Biochemist: The target is a BrnT-like toxin: MQNEPVVAPSAYKHGVDADDTLHAFSNPLFVHRDDEGFTMIVGPATDAHLIEVGYIVASDGTPVIIHSMRPARPKFMR

The starting antibody Fv is: VH: EVQLVESGGGLVQPGRSLRLSCTASGFTFSKFYMDWVRQAPGKGLEWVAEIEDKRVGYHTEYAESVKGRFTISRDDSKSIVYLQMNSLRTEDTALYYCTRLLLNTLVLDLGNALDVWGKGTTVTVSS VL: DIQMTQSPSSVSASVGDRVTITCRASQSVYSSLNWYQQKPGKAPKLLIYKASSLHSGVPSRFSGSGSGTDFTLTISSLQPEDFASYFCQQSYRLPTTFGGGTKVEME

Folding the sequences together gives this model.
């Protein structure tokens, strides 16, 4: 990944700050990709609790995080 | 043409239930989050509930005033969003709007706005 | 929850007037602030999203400004079809919350 991720406005709605979102993004433990370019990851927040972070990739290769939620749901931990 | 059409409103006694439906057309319904917003007579707007899309596991959120009593759901194959309203109270009396959340696209600055609204369906809770 | 305080609650104005409506958030919502117009008996209509971006089909006489806690909707030259109620909405955090509204009415 060459470009720095962008935390979109939609990624703040569930109350997860950018620091925690970016920490989890950089430390994926589980990864789910669909066939349309969306990726859900589960990784640790800065306090080590697991959060889920969903992103798409823009045409210039920039990851755009559009979903971030604490705690991560079990369906994404497989 | 993008449209949202609500139905299922009516007059009911306190403690009873109603189910609202919202039929969507003119857009790829499964790619959008959907919300319910209500407006009591002569009052402002109050957000009620949101259901997210399949990518994020159909996550739901509720206003505290309705949590535990209302359930939002969706059927992507029919392009319908529902609001099941149980244990209705007089303060639930309002015009209920189905709304579409403007999702992030390749334009990164969209801000989670409600860009399409139905005409609403009226719910009156009165003894 | 983030409270939205909207002022004034009403404005009496004439066609051609410049009308300014303000919205204040109880904590920073950054630029996640939207404006809606609602005419009597009609559903709300999105005017402005992300504080200052015009929604498709909205006339350029509408503009939005602000960030953080203080936001402004401006109608540069009021037209007859602009007599309506206007609502701000923060979309930064759930529960998303609306201002109490501003009714713009004919003098």
């Amino acid at each position: 990944m060459q470009n720095e991720p962008v935390v979109a406005p939609s990624a703040y709605k569930h109350g997860v700050d950018a620091d925690d979102t970016l920490h989890a993004f950089s430390n994926p433990l589980f990864v789910h990709r669909d066939d349309e370019g969306f990726t859900m990851i589960v990784g640790p927040a800065t306090d080590a609790h697991l959060i889920e972070v969903g992103y798409i990739v823009a045409s210039d290769g920039t990851p755009v995080i559009i979903h971030s939620m604490r705690p991560a749901r079990p369906k994404f931990m497989r | 043409e993008v449209q949202l059409v609500e139905s299922g409103g009516g007059l009911v006694q306190p403690g009873r239930s109603l189910r609202l439906s919202c039929t969507a057309s003119g857009f790829t319904f499964s790619k959008f989050y959907m919300d319910w917003v209500r407006q009591a007579p002569g009052k402002g707007l109050e957000w009620v509930a949101e259901i997210e899309d399949k990518r994020v596991g159909y996550h739901t959120e509720y206003a505290e005033s309705v949590k535990g009593r209302f359930t939002i759901s969706r059927d992507d194959s029919k392009s319908i969003v529902y609001l099941q309203m149980n244990s209705l109270r007089t303060e639930d009396t309002a015009l209920y709007y189905c709304t579409r959340l403007l999702l992030n696209t390749l334009v990164l600055d969209l801000g989670n706005a409600l860009d399409v609204w139905g005409k609403g369906t009226t719910v009156t809770v009165s003894s | 929850d983030i409270q939205m305080t909207q002022s004034p609650s009403s404005v009496s104005a004439s066609v051609g007037d410049r009308v300014t409506i303000t919205c204040r958030a109880s904590q920073s919502v950054y630029s996640s602030l939207n404006w809606y117009q609602q005419k009597p008996g009609k559903a709300p209509k999105l005017l402005i999203y992300k504080a200052s971006s015009l929604h498709s089909g909205v006339p350029s006489r509408f503009s939005g400004s602000g960030s953080g806690t203080d936001f402004t909707l401006t109608i540069s030259s009021l037209q007859p079809e602009d007599f309506a109620s206007y609502f701000c909405q923060q979309s930064y955090r759930l529960p998303t919350t609306f201002g109490g509204g501003t009714k713009v009415e004919m003098e």

Structural biologist: All structures and outcomes here are computed predictions, not measurements.

Biochemist: Numbering each chain sequentially, what about VH arginine 55 to isoleucine, valine 56 to tryptophan and glycine 57 to valine, with VL tyrosine 92 to methionine?

Structural biologist: VH Arg55 rests on target Phe38, Val56 meets target Met40, His67 and Arg73, and Gly57 grazes target Arg73, Lys75 and Phe76. VL Tyr92 lies against target Tyr12. The design ranks far worse than the start, our reference. No reliable pose emerges, so contacts cannot explain why.

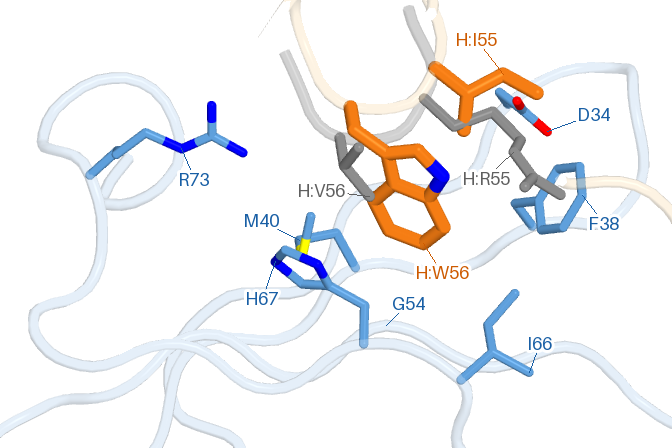
VH valine 56 to tryptophan and arginine 55 to isoleucine, with old side chains gray, new ones orange, and target residues including Phe38 and His67 blue. In every panel, a dashed line is a polar contact in that particular model; the description keeps to bonds found in a majority of the models.

Biochemist: And VH valine 56 to leucine with glycine 57 to alanine?

Structural biologist: Val56 touches target Met40 and His67, its backbone hydrogen-bonding to Arg73; Gly57 makes only glancing contact. This pair is expected to help and becomes the reference. Leu56 trades target Met40 for Phe38, and Ala57 settles against target Lys75 and Phe76. Modest extra bulk probably improves the fit.

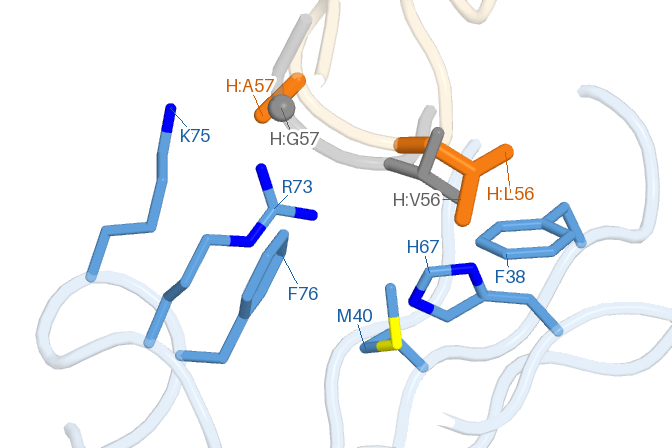
VH valine 56 to leucine and glycine 57 to alanine, with target Phe38, His67, Lys75 and Phe76.

Biochemist: VH arginine 55 to valine, with VL tyrosine 92 to lysine?

Structural biologist: The originals contact target Phe38 and Tyr12, respectively. The design comes out behind in the prediction. Both contacts persist, VL Lys92 adds a backbone hydrogen bond with target Lys13, and VL Tyr30 reaches target Tyr12, leaving the decline unexplained.

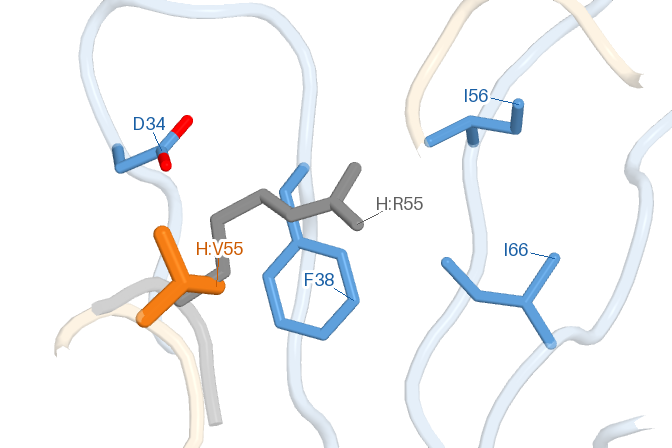
VH arginine 55 to valine, with target Asp34 and Phe38.

Biochemist: How about VH arginine 55 to leucine, alanine 57 to methionine and asparagine 104 to methionine, plus VL arginine 93 to threonine?

Structural biologist: On the target, the first touches Phe38, the second Lys75 and Phe76, the third Ser10 faintly, and the fourth Gly15. The set is predicted to impair binding greatly. VH 55 and 57 keep their partners, Met104 has no steady one, and VL Thr93 hydrogen-bonds to the backbone of target Tyr12 and Lys13. VH His59 loses target Arg73, perhaps because bulk at 57 shifts the loop.

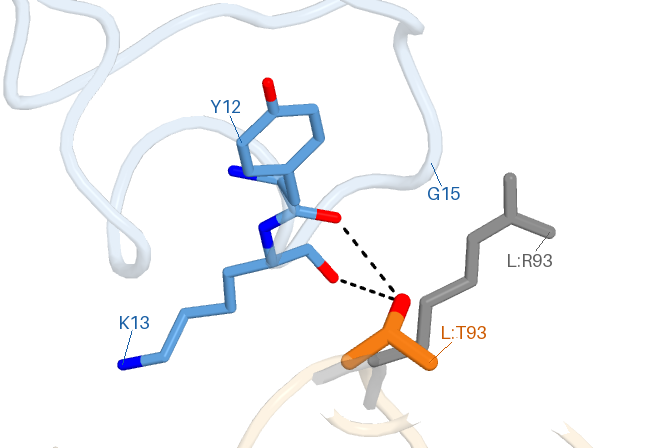
VL arginine 93 to threonine, with target Tyr12, Lys13 and Gly15.

Biochemist: VH aspartate 109 to methionine and VL arginine 93 to aspartate?

Structural biologist: Asp109 sits against target Pro9, and Arg93 against target Gly15. This ranks far worse. Met109 finds no lasting contact, and Asp93 only skims target residues 12 to 15. Lost packing at either site could be responsible.

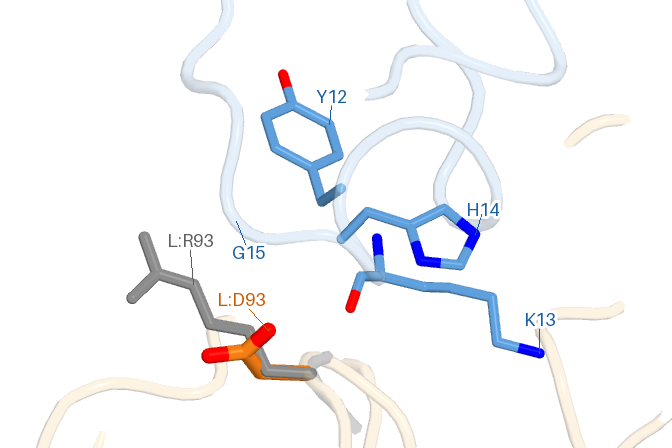
VL arginine 93 to aspartate, with target Tyr12 through Gly15.

Biochemist: What of VH leucine 56 to phenylalanine, alanine 57 to tyrosine and histidine 59 to methionine, with VL tyrosine 92 to glutamate?

Structural biologist: These VH residues cover target Phe38, His67, Met69, Arg73, Lys75 and Phe76, while VL Tyr92 meets target Tyr12. The combination is expected to hurt badly. Its pose is uncertain, so crowding by two new rings in CDR-H2 is only a guess.

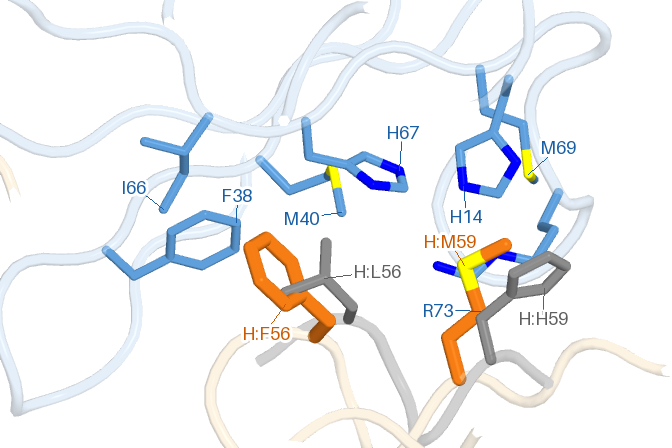
VH leucine 56 to phenylalanine and histidine 59 to methionine, with target His67, Met69 and Arg73.

Biochemist: VH asparagine 112 to arginine, with VL leucine 94 to glutamate?

Structural biologist: Asn112 touches target Ser10; Leu94 lies along target Lys13, their backbones hydrogen-bonded. The prediction puts this far behind. VL Glu94 and VH Glu52 both gain salt bridges to target Lys13, but VH Arg112 brings its own positive charge close to that lysine. Repulsion, or the cost of burying charges, may outweigh the bridges.

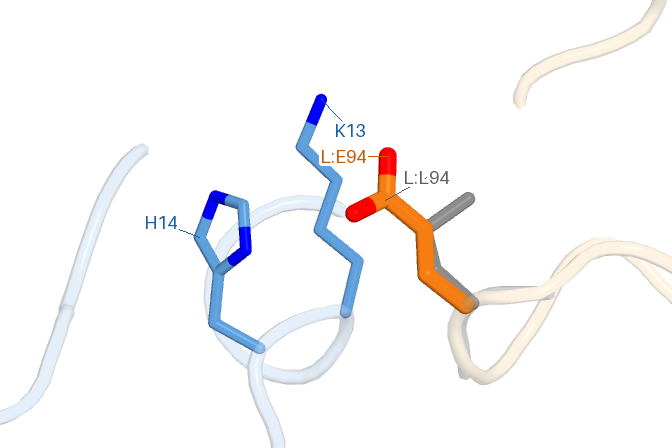
VL leucine 94 to glutamate, with target Lys13 and His14.

Biochemist: Within VH, glutamate 52 to threonine, arginine 55 to alanine, leucine 56 to phenylalanine and leucine 103 to isoleucine?

Structural biologist: Glu52 hydrogen-bonds to target His14, Arg55 and Leu56 share target Phe38, and Leu103 brushes target Ser10. The design ranks far worse and cannot be placed with confidence. Removing the carboxylate or adding a ring at 56 might contribute, but neither is isolated.

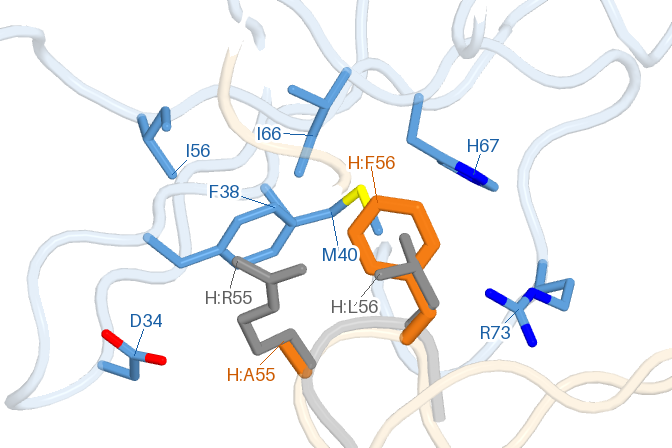
VH leucine 56 to phenylalanine and arginine 55 to alanine, overlaid on the reference pose, with target Phe38 and His67.

Biochemist: VH leucine 108 to serine and VL serine 32 to isoleucine?

Structural biologist: Leu108 has no stable target partner, and Ser32 just reaches target Pro9. The pair is predicted to improve binding and joins the reference. VL Ile32 now presses on that proline, Ser108 stays unengaged, and VH Leu56 loses target Phe38. Covering proline's nonpolar ring is a plausible gain, though the serine may contribute.

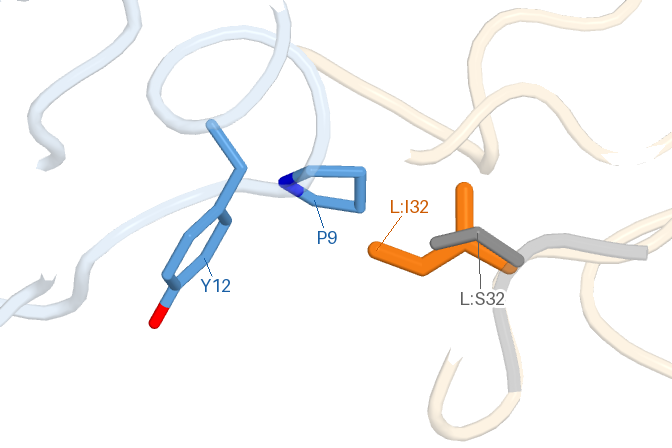
VL serine 32 to isoleucine, with target Pro9 and Tyr12.

Biochemist: What about VH arginine 55 to isoleucine and alanine 57 to tyrosine?

Structural biologist: Arg55 leans on target Phe38, and Ala57 on target Lys75 and Phe76. This comes out far behind in the prediction. The replacements keep those partners, but VH His59 again loses target Arg73, suggesting that a large residue at 57 disturbs its neighbors.

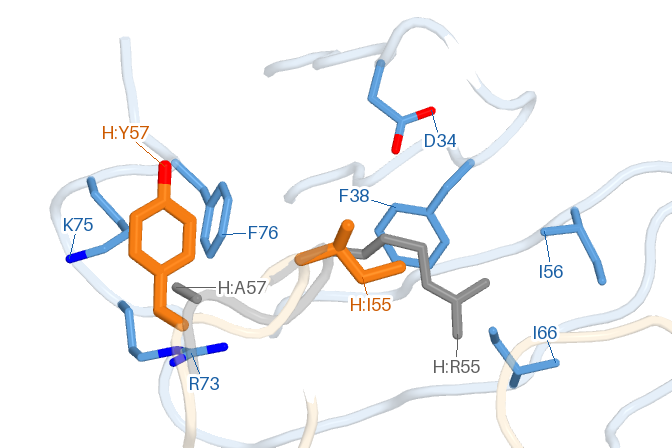
VH arginine 55 to isoleucine and alanine 57 to tyrosine, with target Phe38, Arg73, Lys75 and Phe76.

Biochemist: In VH, asparagine 104 to tryptophan, leucine 106 to glutamate, valine 107 to proline and asparagine 112 to isoleucine?

Structural biologist: Asn104 and Val107 lack steady contacts, Leu106 grazes target Ala58, and Asn112 meets target Pro9 and Ser10. The design ranks better, and all four mutations enter the reference. Glu106 hydrogen-bonds to target Ser59, and Pro107 nestles against target Ala58, Thr62 and Val64. Ile112 keeps the old partners, while Trp104 finds none. Elsewhere in VH, Tyr33 reaches target Lys13, Glu52 salt-bridges that lysine, and Leu103 meets target Ser10. Proline may stiffen CDR-H3 against the target's strands, but no single mutation can take the credit.

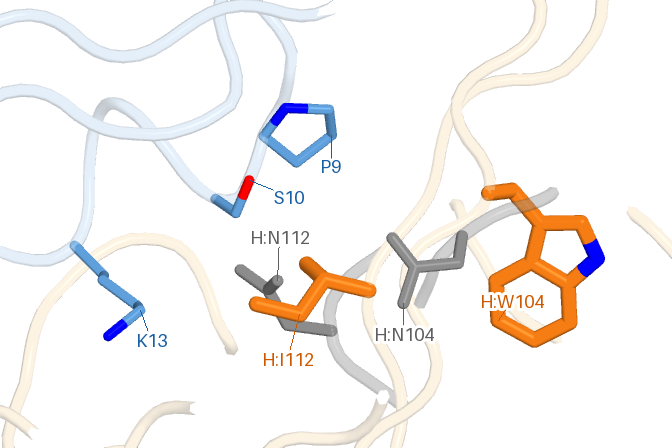
VH asparagine 112 to isoleucine and asparagine 104 to tryptophan, with target Pro9, Ser10 and Lys13.

Biochemist: VH isoleucine 112 to tyrosine, with VL tyrosine 92 to isoleucine?

Structural biologist: Ile112 covers target Pro9 and Ser10, and Tyr92 target Tyr12. These mutations are expected to hurt. Both new residues retain those contacts and hydrogen-bond to target Lys13, and VH Leu56 regains target Phe38. However, VH Tyr33 loses the lysine, so the larger residue at 112 may disrupt packing there.

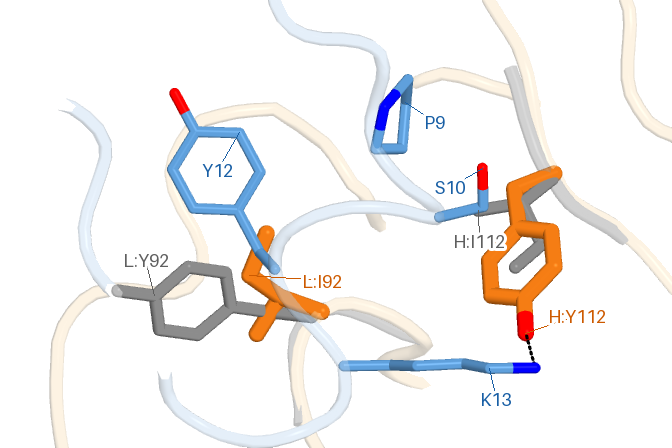
VH isoleucine 112 to tyrosine and VL tyrosine 92 to isoleucine, with target Pro9, Ser10, Tyr12 and Lys13.

Biochemist: And VH arginine 55 to leucine with threonine 105 to leucine?

Structural biologist: Arg55 contacts target Phe38, and Thr105 target Ile56. The prediction is about level, so the reference stands. Both contacts survive, and additions include VH Leu105 on target Ile66 and VH Leu110 on target Val6, without evident benefit. Arginine at 55 therefore seems dispensable here, which points toward position 57 in the earlier setbacks that changed both.

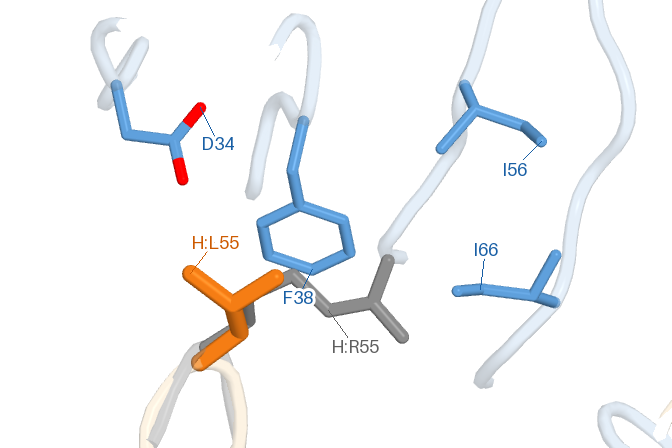
VH arginine 55 to leucine, with target Phe38, Ile56 and Ile66.

Biochemist: VH lysine 31 to aspartate, plus VL serine 31 to threonine, isoleucine 32 to threonine and serine 91 to alanine?

Structural biologist: VH Lys31 salt-bridges target Glu36. In VL, Ser31 is unengaged, Ile32 covers target Pro9, and Ser91 skims target Lys13. The ranking hardly moves, and the reference stays. Yet VH Asp31 now faces a like charge, VL Thr32 scarcely reaches the proline, and the other two lack steady contacts. The contacts do not explain this tolerance, which cautions against crediting Ile32 alone earlier.

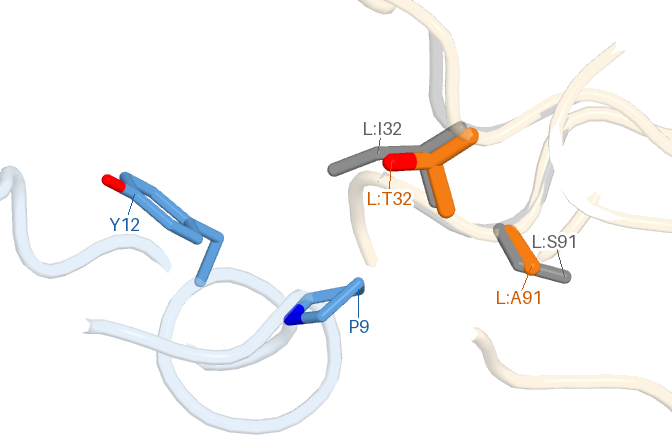
VL isoleucine 32 to threonine and serine 91 to alanine, with target Pro9 and Tyr12.

Biochemist: VL serine 31 to asparagine and leucine 94 to isoleucine?

Structural biologist: Ser31 has no regular partner, while Leu94 holds target Lys13 through packing and a backbone hydrogen bond. The design ranks about the same and is not adopted. Asn31 remains free and Ile94 preserves both interactions, probably because the swap is conservative.

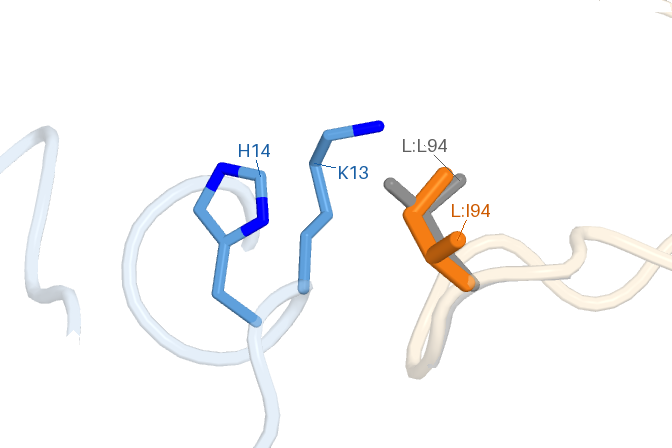
VL leucine 94 to isoleucine, with target Lys13 and His14.

Biochemist: Which design ranks best overall?

Structural biologist: This one: VH: EVQLVESGGGLVQPGRSLRLSCTASGFTFSKFYMDWVRQAPGKGLEWVAEIEDKRLAYHTEYAESVKGRFTISRDDSKSIVYLQMNSLRTEDTALYYCTRLLLWTEPSDLGIALDVWGKGTTVTVSS VL: DIQMTQSPSSVSASVGDRVTITCRASQSVYSILNWYQQKPGKAPKLLIYKASSLHSGVPSRFSGSGSGTDFTLTISSLQPEDFASYFCQQSYRLPTTFGGGTKVEME

It carries VH Leu56, Ala57, Trp104, Glu106, Pro107, Ser108 and Ile112, with VL Ile32. It ranks far better than the start, and its predicted interface is confident.

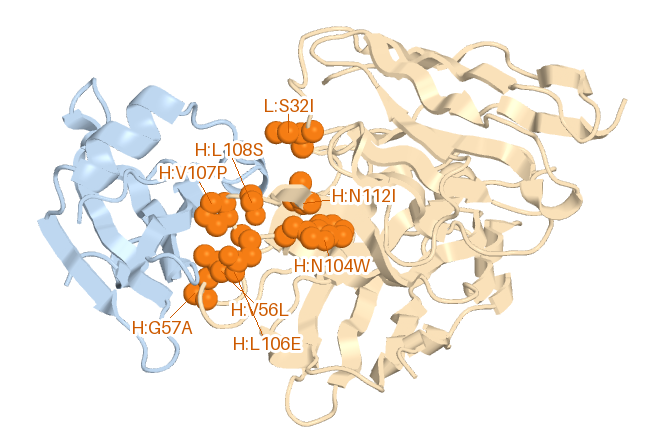
The final complex, with the target pale blue, the binder pale orange, and side chains differing from the start as orange spheres.

Biochemist: What does this target want from a binder?

Structural biologist: The predictions favor acidic partners for target Lys13 and His14, supplied by VH Glu50, Glu52 and Glu61. Around them, VH Tyr33 and an aliphatic residue at VL 94 flank the lysine, while VL Tyr92 and Arg93 cover target Tyr12 and Gly15.

They also favor moderate nonpolar side chains: VH Leu56 at target His67, VH Ala57 at target Lys75 and Phe76, and VH Leu103, Leu110 and Ile112 around target Pro9 and Ser10. VH Glu106 and Pro107 add a hydrogen bond and compact packing around target residues 58 to 64, and VH His59 is best kept against target Arg73.

They disfavor designs with aromatics at VH 56, residues larger than alanine at VH 57, arginine or tyrosine at VH 112, or acids at VL 92 to 94, although each appears only alongside other mutations. Extra salt bridges or hydrogen bonds do not by themselves ensure better predicted binding.